A minibinder for a putative pre-16S rRNA nuclease

The surface our binder covers takes in strands, a loop and the end of a helix, and it mixes charged side chains with leucines, a valine and a tryptophan. It belongs to a putative pre-16S rRNA nuclease from Anaeromyxobacter sp. All the structures and binding effects here are computed predictions, not experimental measurements.

The target sequence is: MRYLGLDLGRARIGLALADDVLRTARPLSVVRHRTREADLASIAATLREWEVGTAVVGLPLNMDGSEGASARYARAFAEELARATGVPVELFDERLSTFEAESRLREQGFSARELRGRVDAEAAAVILQGWLDGRHA

We start from this 68-residue minibinder: QEFTVEQAERAEDPLAFFRELKAEIESGPYSPKVRSALAYYDEHVKAGGLTPEQLRAVAKRLVELMQQ

Folding the sequences together gives this model.
């Protein structure tokens, strides 16, 4: 079974992919945000292409654990994606995922310019990996 | 050519076994599901860093899909 991680940003959506054999999330791609409808269609196509069995959407809670506008948007997006595709969609608390993603890329030697094009997909990989690690037995 | 789960689990050279599976899948009448799985795992194999145990697990999964 494959898993898709999503980091819903203002301008871009980061995508990451993993499966149940390797259980290692990797950055897949970045999709430019357009309309909600176009974004849902793009993600649905990716779910079909990779035959994803579960999608994981980052839930950007406030640092105190409350839900703001971004978290409410992510929850609504996840609900619509599940309805439109029939693929189970889960939310995962992603507080600090962007910071961790930037740190990982810098440790790999990427410059600030290179980070700009990569951090969204790496953030999605951090989200997905966190979800995988929490579900293992 | 016939591939089995036991061969995948016991492969002494699992990278070579994976390459045989890749050739068979690419040339054979396999479903889009099997081809998609190959594409996914081939990217990990190309990146390197998989242990022999991980490569055997990948090969086992591919054989299981090929038999469906």
């Amino acid at each position: 079974m494959r898993y898709l991680g999503l980091d819903l940003g203002r301008a871009r959506i980061g995508l990451a992919l993993a499966d149940d054999v390797l259980r290692t999330a990797r950055p897949l791609s970045v999709v430019r945000h357009r309309t909600r409808e176009a974004d849902l269609a793009s993600i649905a196509a990716t779910l079909r292409e990779w035959e994803v069995g579960t999608a994981v959407v980052g839930l950007p809670l406030n640092m105190d654990g409350s839900e703001g506008a971004s978290a409410r948007y992510a929850r609504a997006f996840a609900e619509e994606l599940a309805r439109a595709t029939g693929v189970p969609v889960e939310l995962f608390d992603e507080r600090l995922s962007t910071f961790e993603a930037e740190s990982r890329l810098r440790e790999q030697g990427f410059s600030a310019r290179e980070l700009r094009g990569r951090v969204d997909a790496e953030a999605a990989a951090v989200i997905l990996q966190g979800w995988l690690d929490g579900r293992h037995a | 050519q016939e591939f089995t789960v036991e061969q995948a689990e016991r492969a002494e050279d699992p990278l070579a076994f994976f390459r045989e599976l890749k050739a068979e899948i690419e040339s054979g009448p396999y479903s889009p599901k099997v081809r998609s799985a190959l594409a996914y795992y081939d990217e990990h194999v190309k990146a390197g860093g998989l242990t022999p145990e991980q490569l055997r697990a990948v090969a086992k999964r591919l054989v299981e899909l090929m038999q469906q």

The binder faces the target with its third and fourth helices. Each variant makes one substitution in the current lead, meaning the best binder design so far.

We begin with proline 32 to tyrosine, in helix 3, where the proline has no steady hold on the target. Swap it in and predicted binding stays about the same. The tyrosine rests against the target's Glu49 and hydrogen bonds to its backbone, apparently to little benefit, so we keep the starting design.

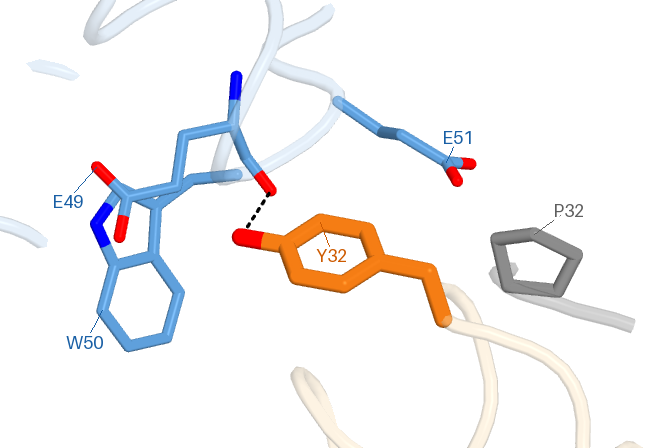
Proline 32 to tyrosine, with the old side chain gray, the new one orange, and target Glu49, Trp50 and Glu51 blue. In every panel, a dashed line is a polar contact in that particular model; only those that persist from model to model count as bonds in the text.

Valine 58 to histidine changes a helix 4 residue lying against the target's Leu22. The computed verdict is a large loss. The binder cannot be placed reliably, perhaps because a polar ring suits that leucine poorly.

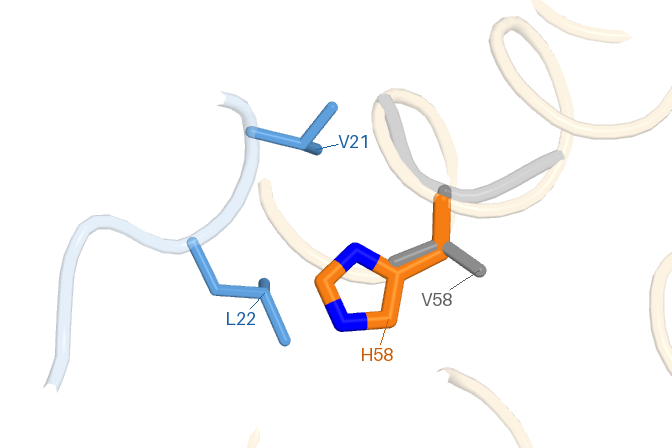
Valine 58 to histidine, overlaid on the earlier pose, with target Val21 and Leu22.

Back in helix 3, lysine 33 to serine shortens a side chain that leans on the target's Glu51. This variant is predicted to bind more tightly. Serine hydrogen bonds to Glu51, and the binder's loop residue Leu50 now meets target Leu22. A short side chain may be easier to fix in place than a flexible lysine. This becomes the current lead.

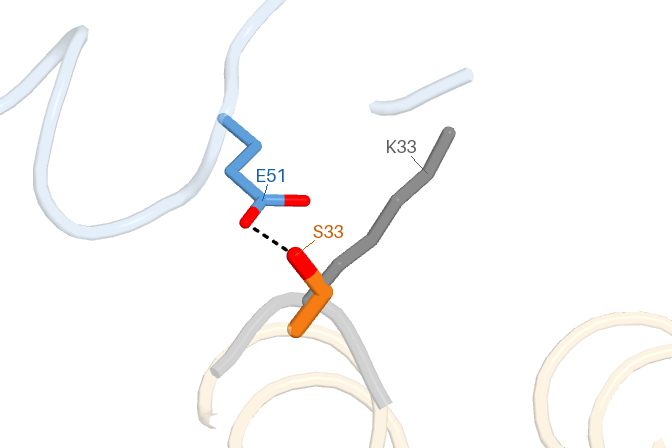
Lysine 33 to serine, beside target Glu51.

Tyrosine 40 to aspartate removes a helix 3 ring that touches the target's Arg2, Leu17, Ala18, Asp19, Arg26 and Trp50 and hydrogen bonds to the Asp19 backbone. In the model, this makes the binder stickier. Aspartate keeps the Leu17 contact and forms salt bridges with both arginines, which probably outweighs the like charge of nearby Asp19. Binder Glu43 also gains contact with target Arg26, and binder His44 with target Thr24. We carry Asp40 forward with Ser33.

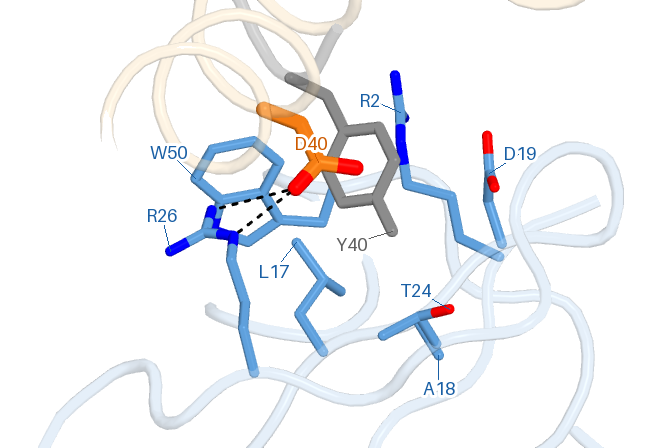
Tyrosine 40 to aspartate, among target Arg2, Leu17, Asp19, Arg26 and Trp50.

Consider alanine 57 to valine, in helix 4, where alanine just grazes the target's Val21. Predicted affinity falls sharply. Valine makes no better contact, while binder Tyr41 loses Val21 and binder Arg61 loses its salt bridge to target Asp20. The extra bulk may displace these neighbours.

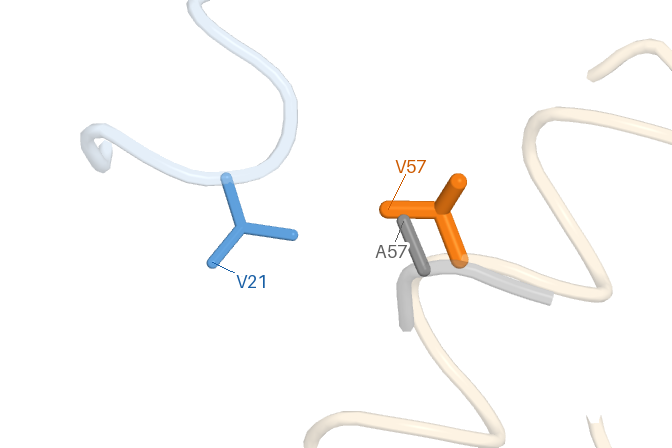
Alanine 57 to valine, near target Val21.

Glutamate 43 to isoleucine replaces the helix 3 acid resting on the target's Arg26. Make that swap and we expect a far weaker binder. Isoleucine still touches the arginine, which suggests that the negative charge matters beyond simple contact.

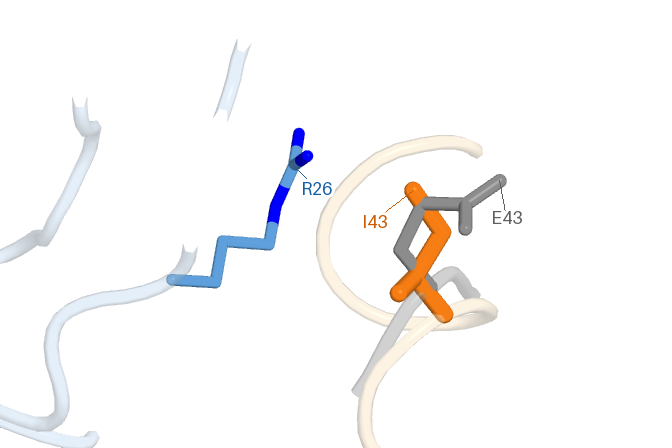
Glutamate 43 to isoleucine, beside target Arg26.

Next door, histidine 44 to leucine alters a residue touching the target's Leu22, Thr24 and Arg26. The prediction is a heavy loss. No dependable bound arrangement emerges, and leucine may be a poor stand-in for a flat, polar ring on this partly polar patch.

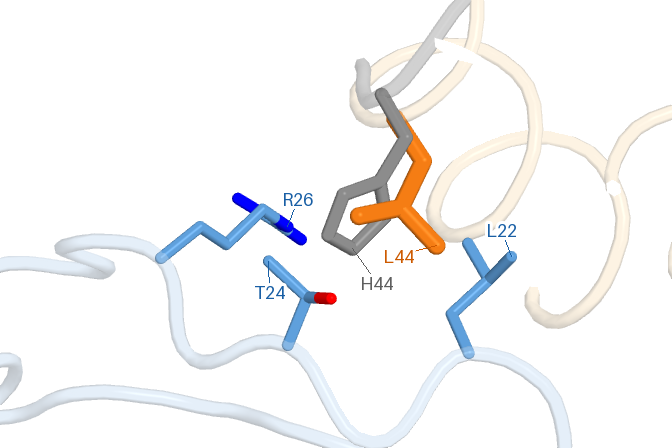
Histidine 44 to leucine, overlaid on the earlier pose, with target Leu22, Thr24 and Arg26.

In helix 4, arginine 61 to isoleucine changes a residue that forms a salt bridge with the target's Asp20 and lies against its Val21. The model flags this as much looser than the current lead. The bound position is uncertain, but removing the charge pair is a plausible cause.

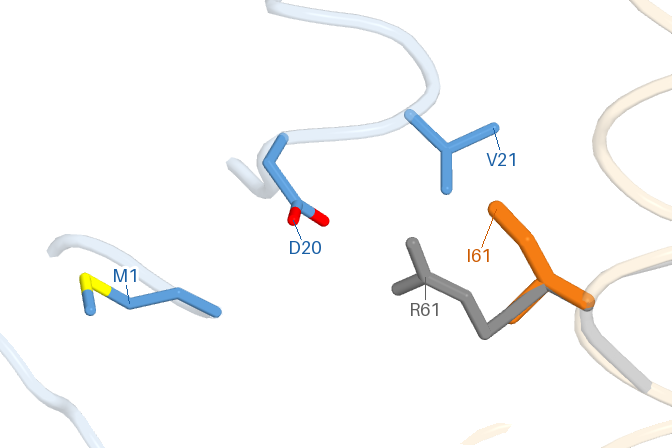
Arginine 61 to isoleucine, overlaid on the earlier pose, with target Met1, Asp20 and Val21.

Glutamate 43 to serine puts a small polar group where the acid meets the target's Arg26. As modelled, this leaves the binder far less sticky. Serine does hydrogen bond to the arginine, but a neutral partner seems unable to replace a charged one.

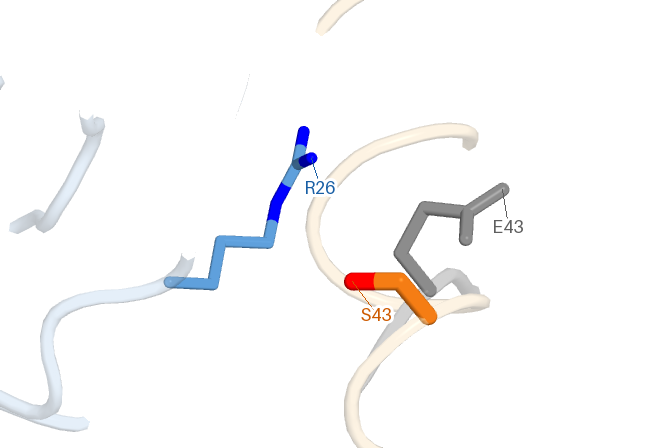
Glutamate 43 to serine, beside target Arg26.

Take aspartate 40 to glutamate, lengthening the acid that bridges the target's Arg2 and Arg26 and touches its Leu17. This greatly weakens predicted affinity. Of those contacts only the Arg26 bridge survives, and binder Glu43 and His44 both lose touch with that arginine. The charge is unchanged, so reach probably explains the difference.

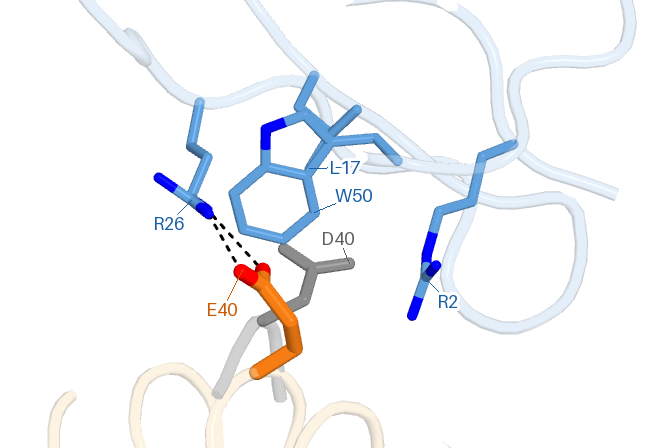
Aspartate 40 to glutamate, among target Arg2, Leu17, Arg26 and Trp50.

Valine 58 to methionine puts a longer side chain where valine meets the target's Leu22. Swap it in and the variant is expected to bind much like the current lead, which stays. Methionine keeps the Leu22 contact, although binder Tyr41 loses target Val21. Set against histidine, this suggests that hydrophobic character counts more here than exact shape.

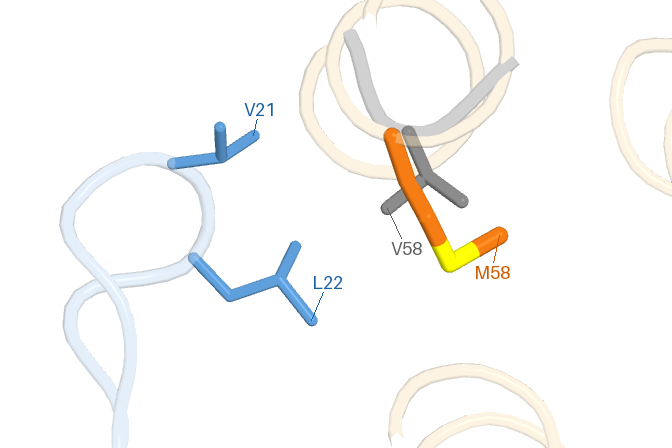
Valine 58 to methionine, with target Val21 and Leu22.

Glutamate 43 to glycine removes the side chain lying against the target's Arg26. The computed call is a large loss. The model finds no convincing complex; the missing charge and a more flexible helix could both contribute.

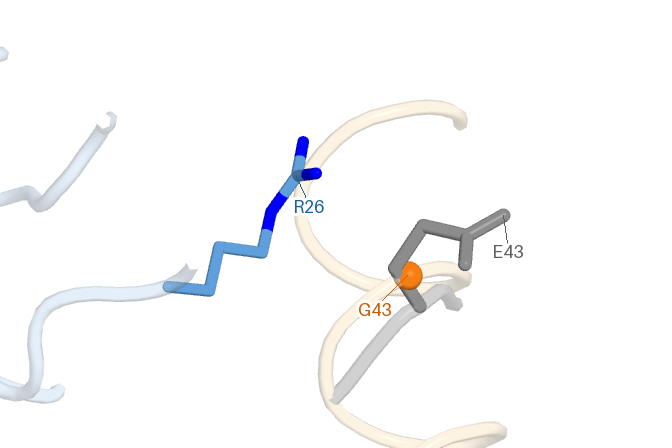
Glutamate 43 to glycine, beside target Arg26.

Tyrosine 41 to isoleucine changes a helix 3 residue that covers the target's Asp19, Val21 and Leu22 and hydrogen bonds to Asp19. This one is predicted to bind far more loosely. Its placement is unresolved, but isoleucine has neither the ring nor the hydroxyl, and either may be needed.

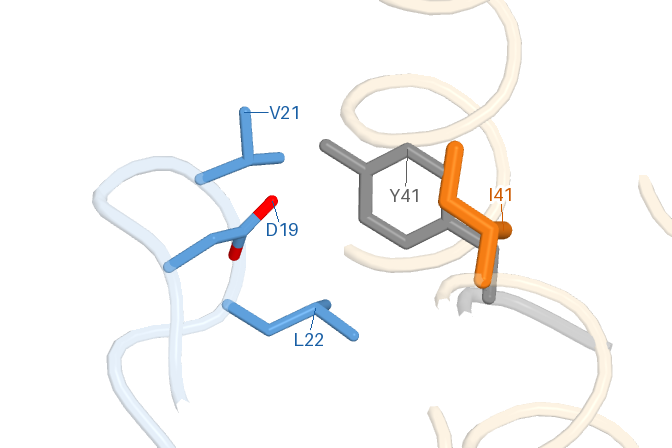
Tyrosine 41 to isoleucine, overlaid on the earlier pose, with target Asp19, Val21 and Leu22.

Glutamate 43 to proline again replaces the acid touching the target's Arg26. In the calculation, the binder becomes much less sticky. Proline makes no lasting target contact, and binder Ser33 loses its hydrogen bond to target Glu51. Besides removing the charge, proline may distort helix 3.

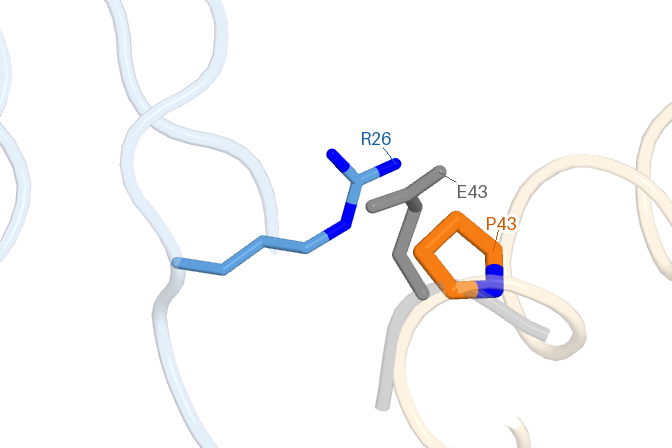
Glutamate 43 to proline, beside target Arg26.

Now consider arginine 61 to glutamate, reversing the charge of the residue that contacts the target's Asp20 and Val21. Computed affinity drops steeply. Glutamate still meets Val21, but the salt bridge is gone, as is the bond from binder Ser33 to target Glu51. Together with isoleucine, this points to a need for positive charge opposite Asp20.

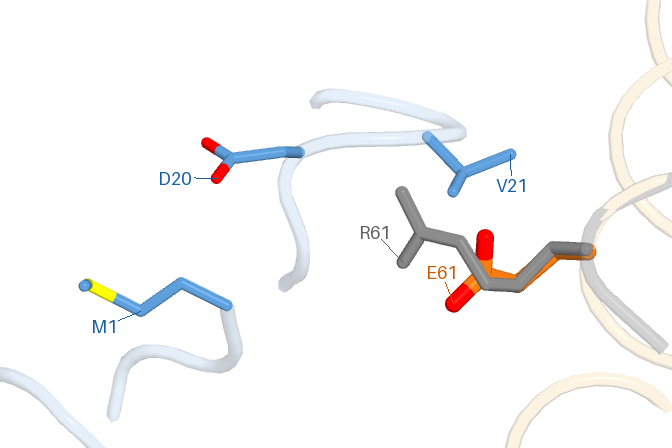
Arginine 61 to glutamate, with target Met1, Asp20 and Val21.

Histidine 44 to alanine trades the ring against the target's Leu22, Thr24 and Arg26 for a methyl group. Put it in and the modelled binder ends up far weaker. As with leucine, there is no trustworthy complex to inspect, though both results suggest that histidine's shape or polarity matters.

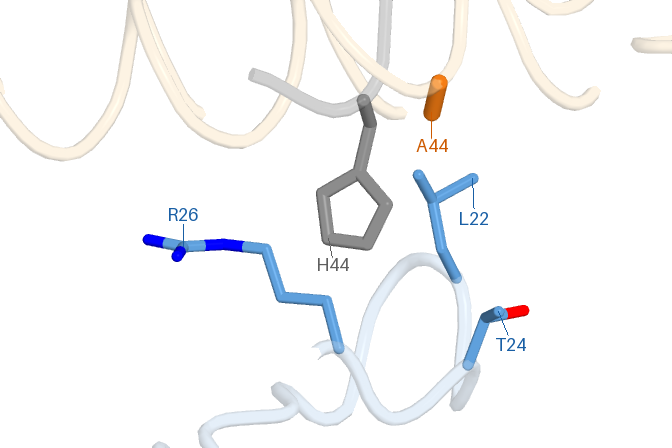
Histidine 44 to alanine, overlaid on the earlier pose, with target Leu22, Thr24 and Arg26.

Alanine 37 to tryptophan enlarges a helix 3 residue that only brushes the target's Arg2. The predicted result is a loss. Tryptophan reaches target Met1, Arg2 and Asp19, and binder Asp40 gains target Trp50, while binder Tyr41 loses target Val21. The contacts alone do not explain this, though crowding is possible.

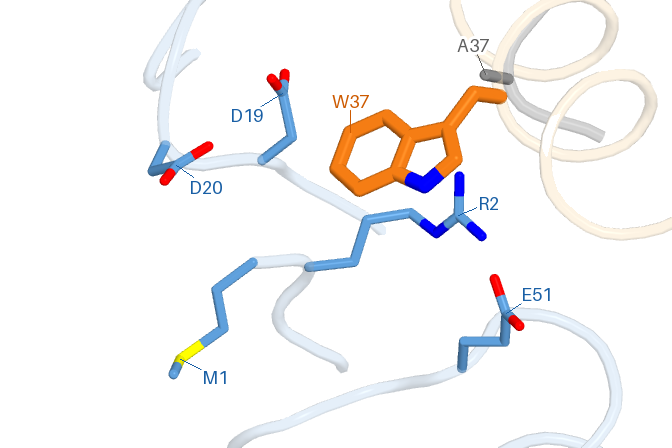
Alanine 37 to tryptophan, with target Met1, Arg2 and Asp19.

Alanine 37 to glutamate places an acid at that same glancing contact with the target's Arg2. The model marks it as far looser than the current lead. It yields no reliable bound structure; perhaps glutamate is too large, or is repelled by the target's nearby acids.

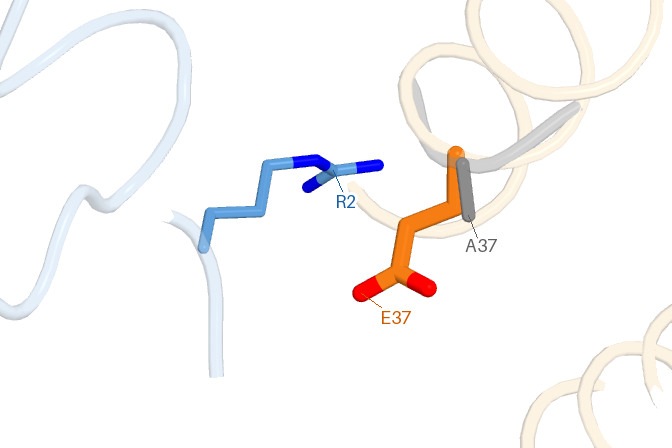
Alanine 37 to glutamate, near target Arg2.

Serine 36 to isoleucine changes a helix 3 residue that skims the target's Arg2, Glu49 and Trp50. In the prediction, this makes the binder stickier. Isoleucine settles against target Trp50 and Glu51, and binder Ala39 and Asp40 now also meet that tryptophan. Better cover of its hydrophobic ring is the likely reason, and we keep the substitution.

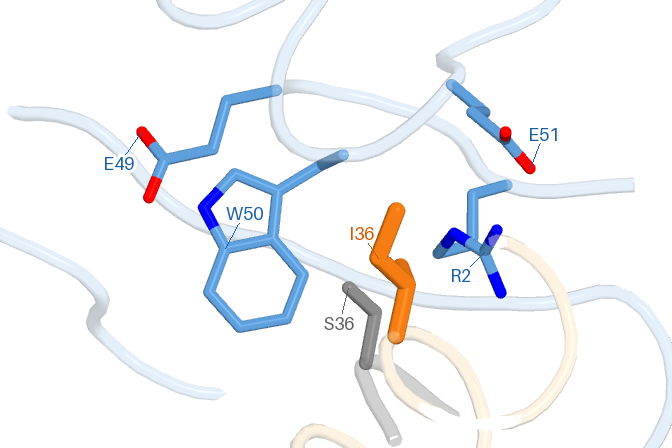
Serine 36 to isoleucine, with target Arg2, Glu49, Trp50 and Glu51.

The best design overall combines lysine 33 to serine, tyrosine 40 to aspartate and serine 36 to isoleucine. It has a confidently modelled interface and is predicted to bind far better than the start.

Its sequence is: QEFTVEQAERAEDPLAFFRELKAEIESGPYSPSVRIALADYDEHVKAGGLTPEQLRAVAKRLVELMQQ

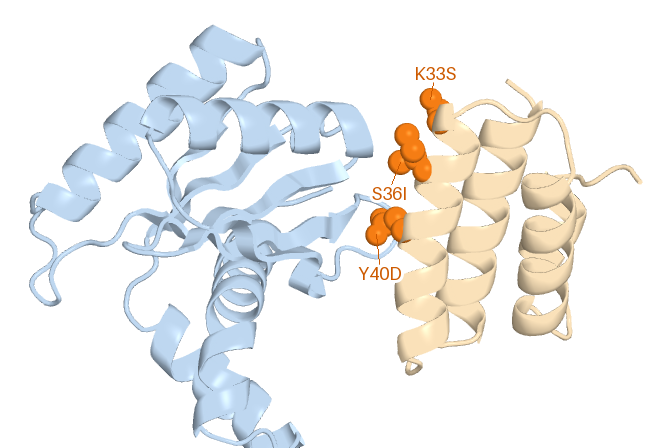
The final complex, with the target pale blue, the binder pale orange, and side chains that differ from the start as orange spheres.

So what does this target want? Along the binder's helix 3, the predictions favor a small hydrogen bonding residue at 33 for target Glu51 and a hydrophobic one at 36 for target Trp50. They favor acids around target Arg26, with glutamate at 43 and the shorter aspartate at 40, whose salt bridge in the final design is to Arg26 alone. Binder Tyr41 and His44 supply rings with polar groups for the mixed surface from target Asp19 to Arg26. On helix 4, they favor valine or methionine at 58 against target Leu22, and arginine at 61 opposite target Asp20.

The predictions argue against enlarging the binder's alanines at 37 and 57, lengthening the acid at 40, replacing the rings at 41 and 44 with aliphatic side chains, putting a polar ring at 58, or giving up the charges at 43 and 61. On this surface, matching charge and reach appears to count for more than simply adding contacts.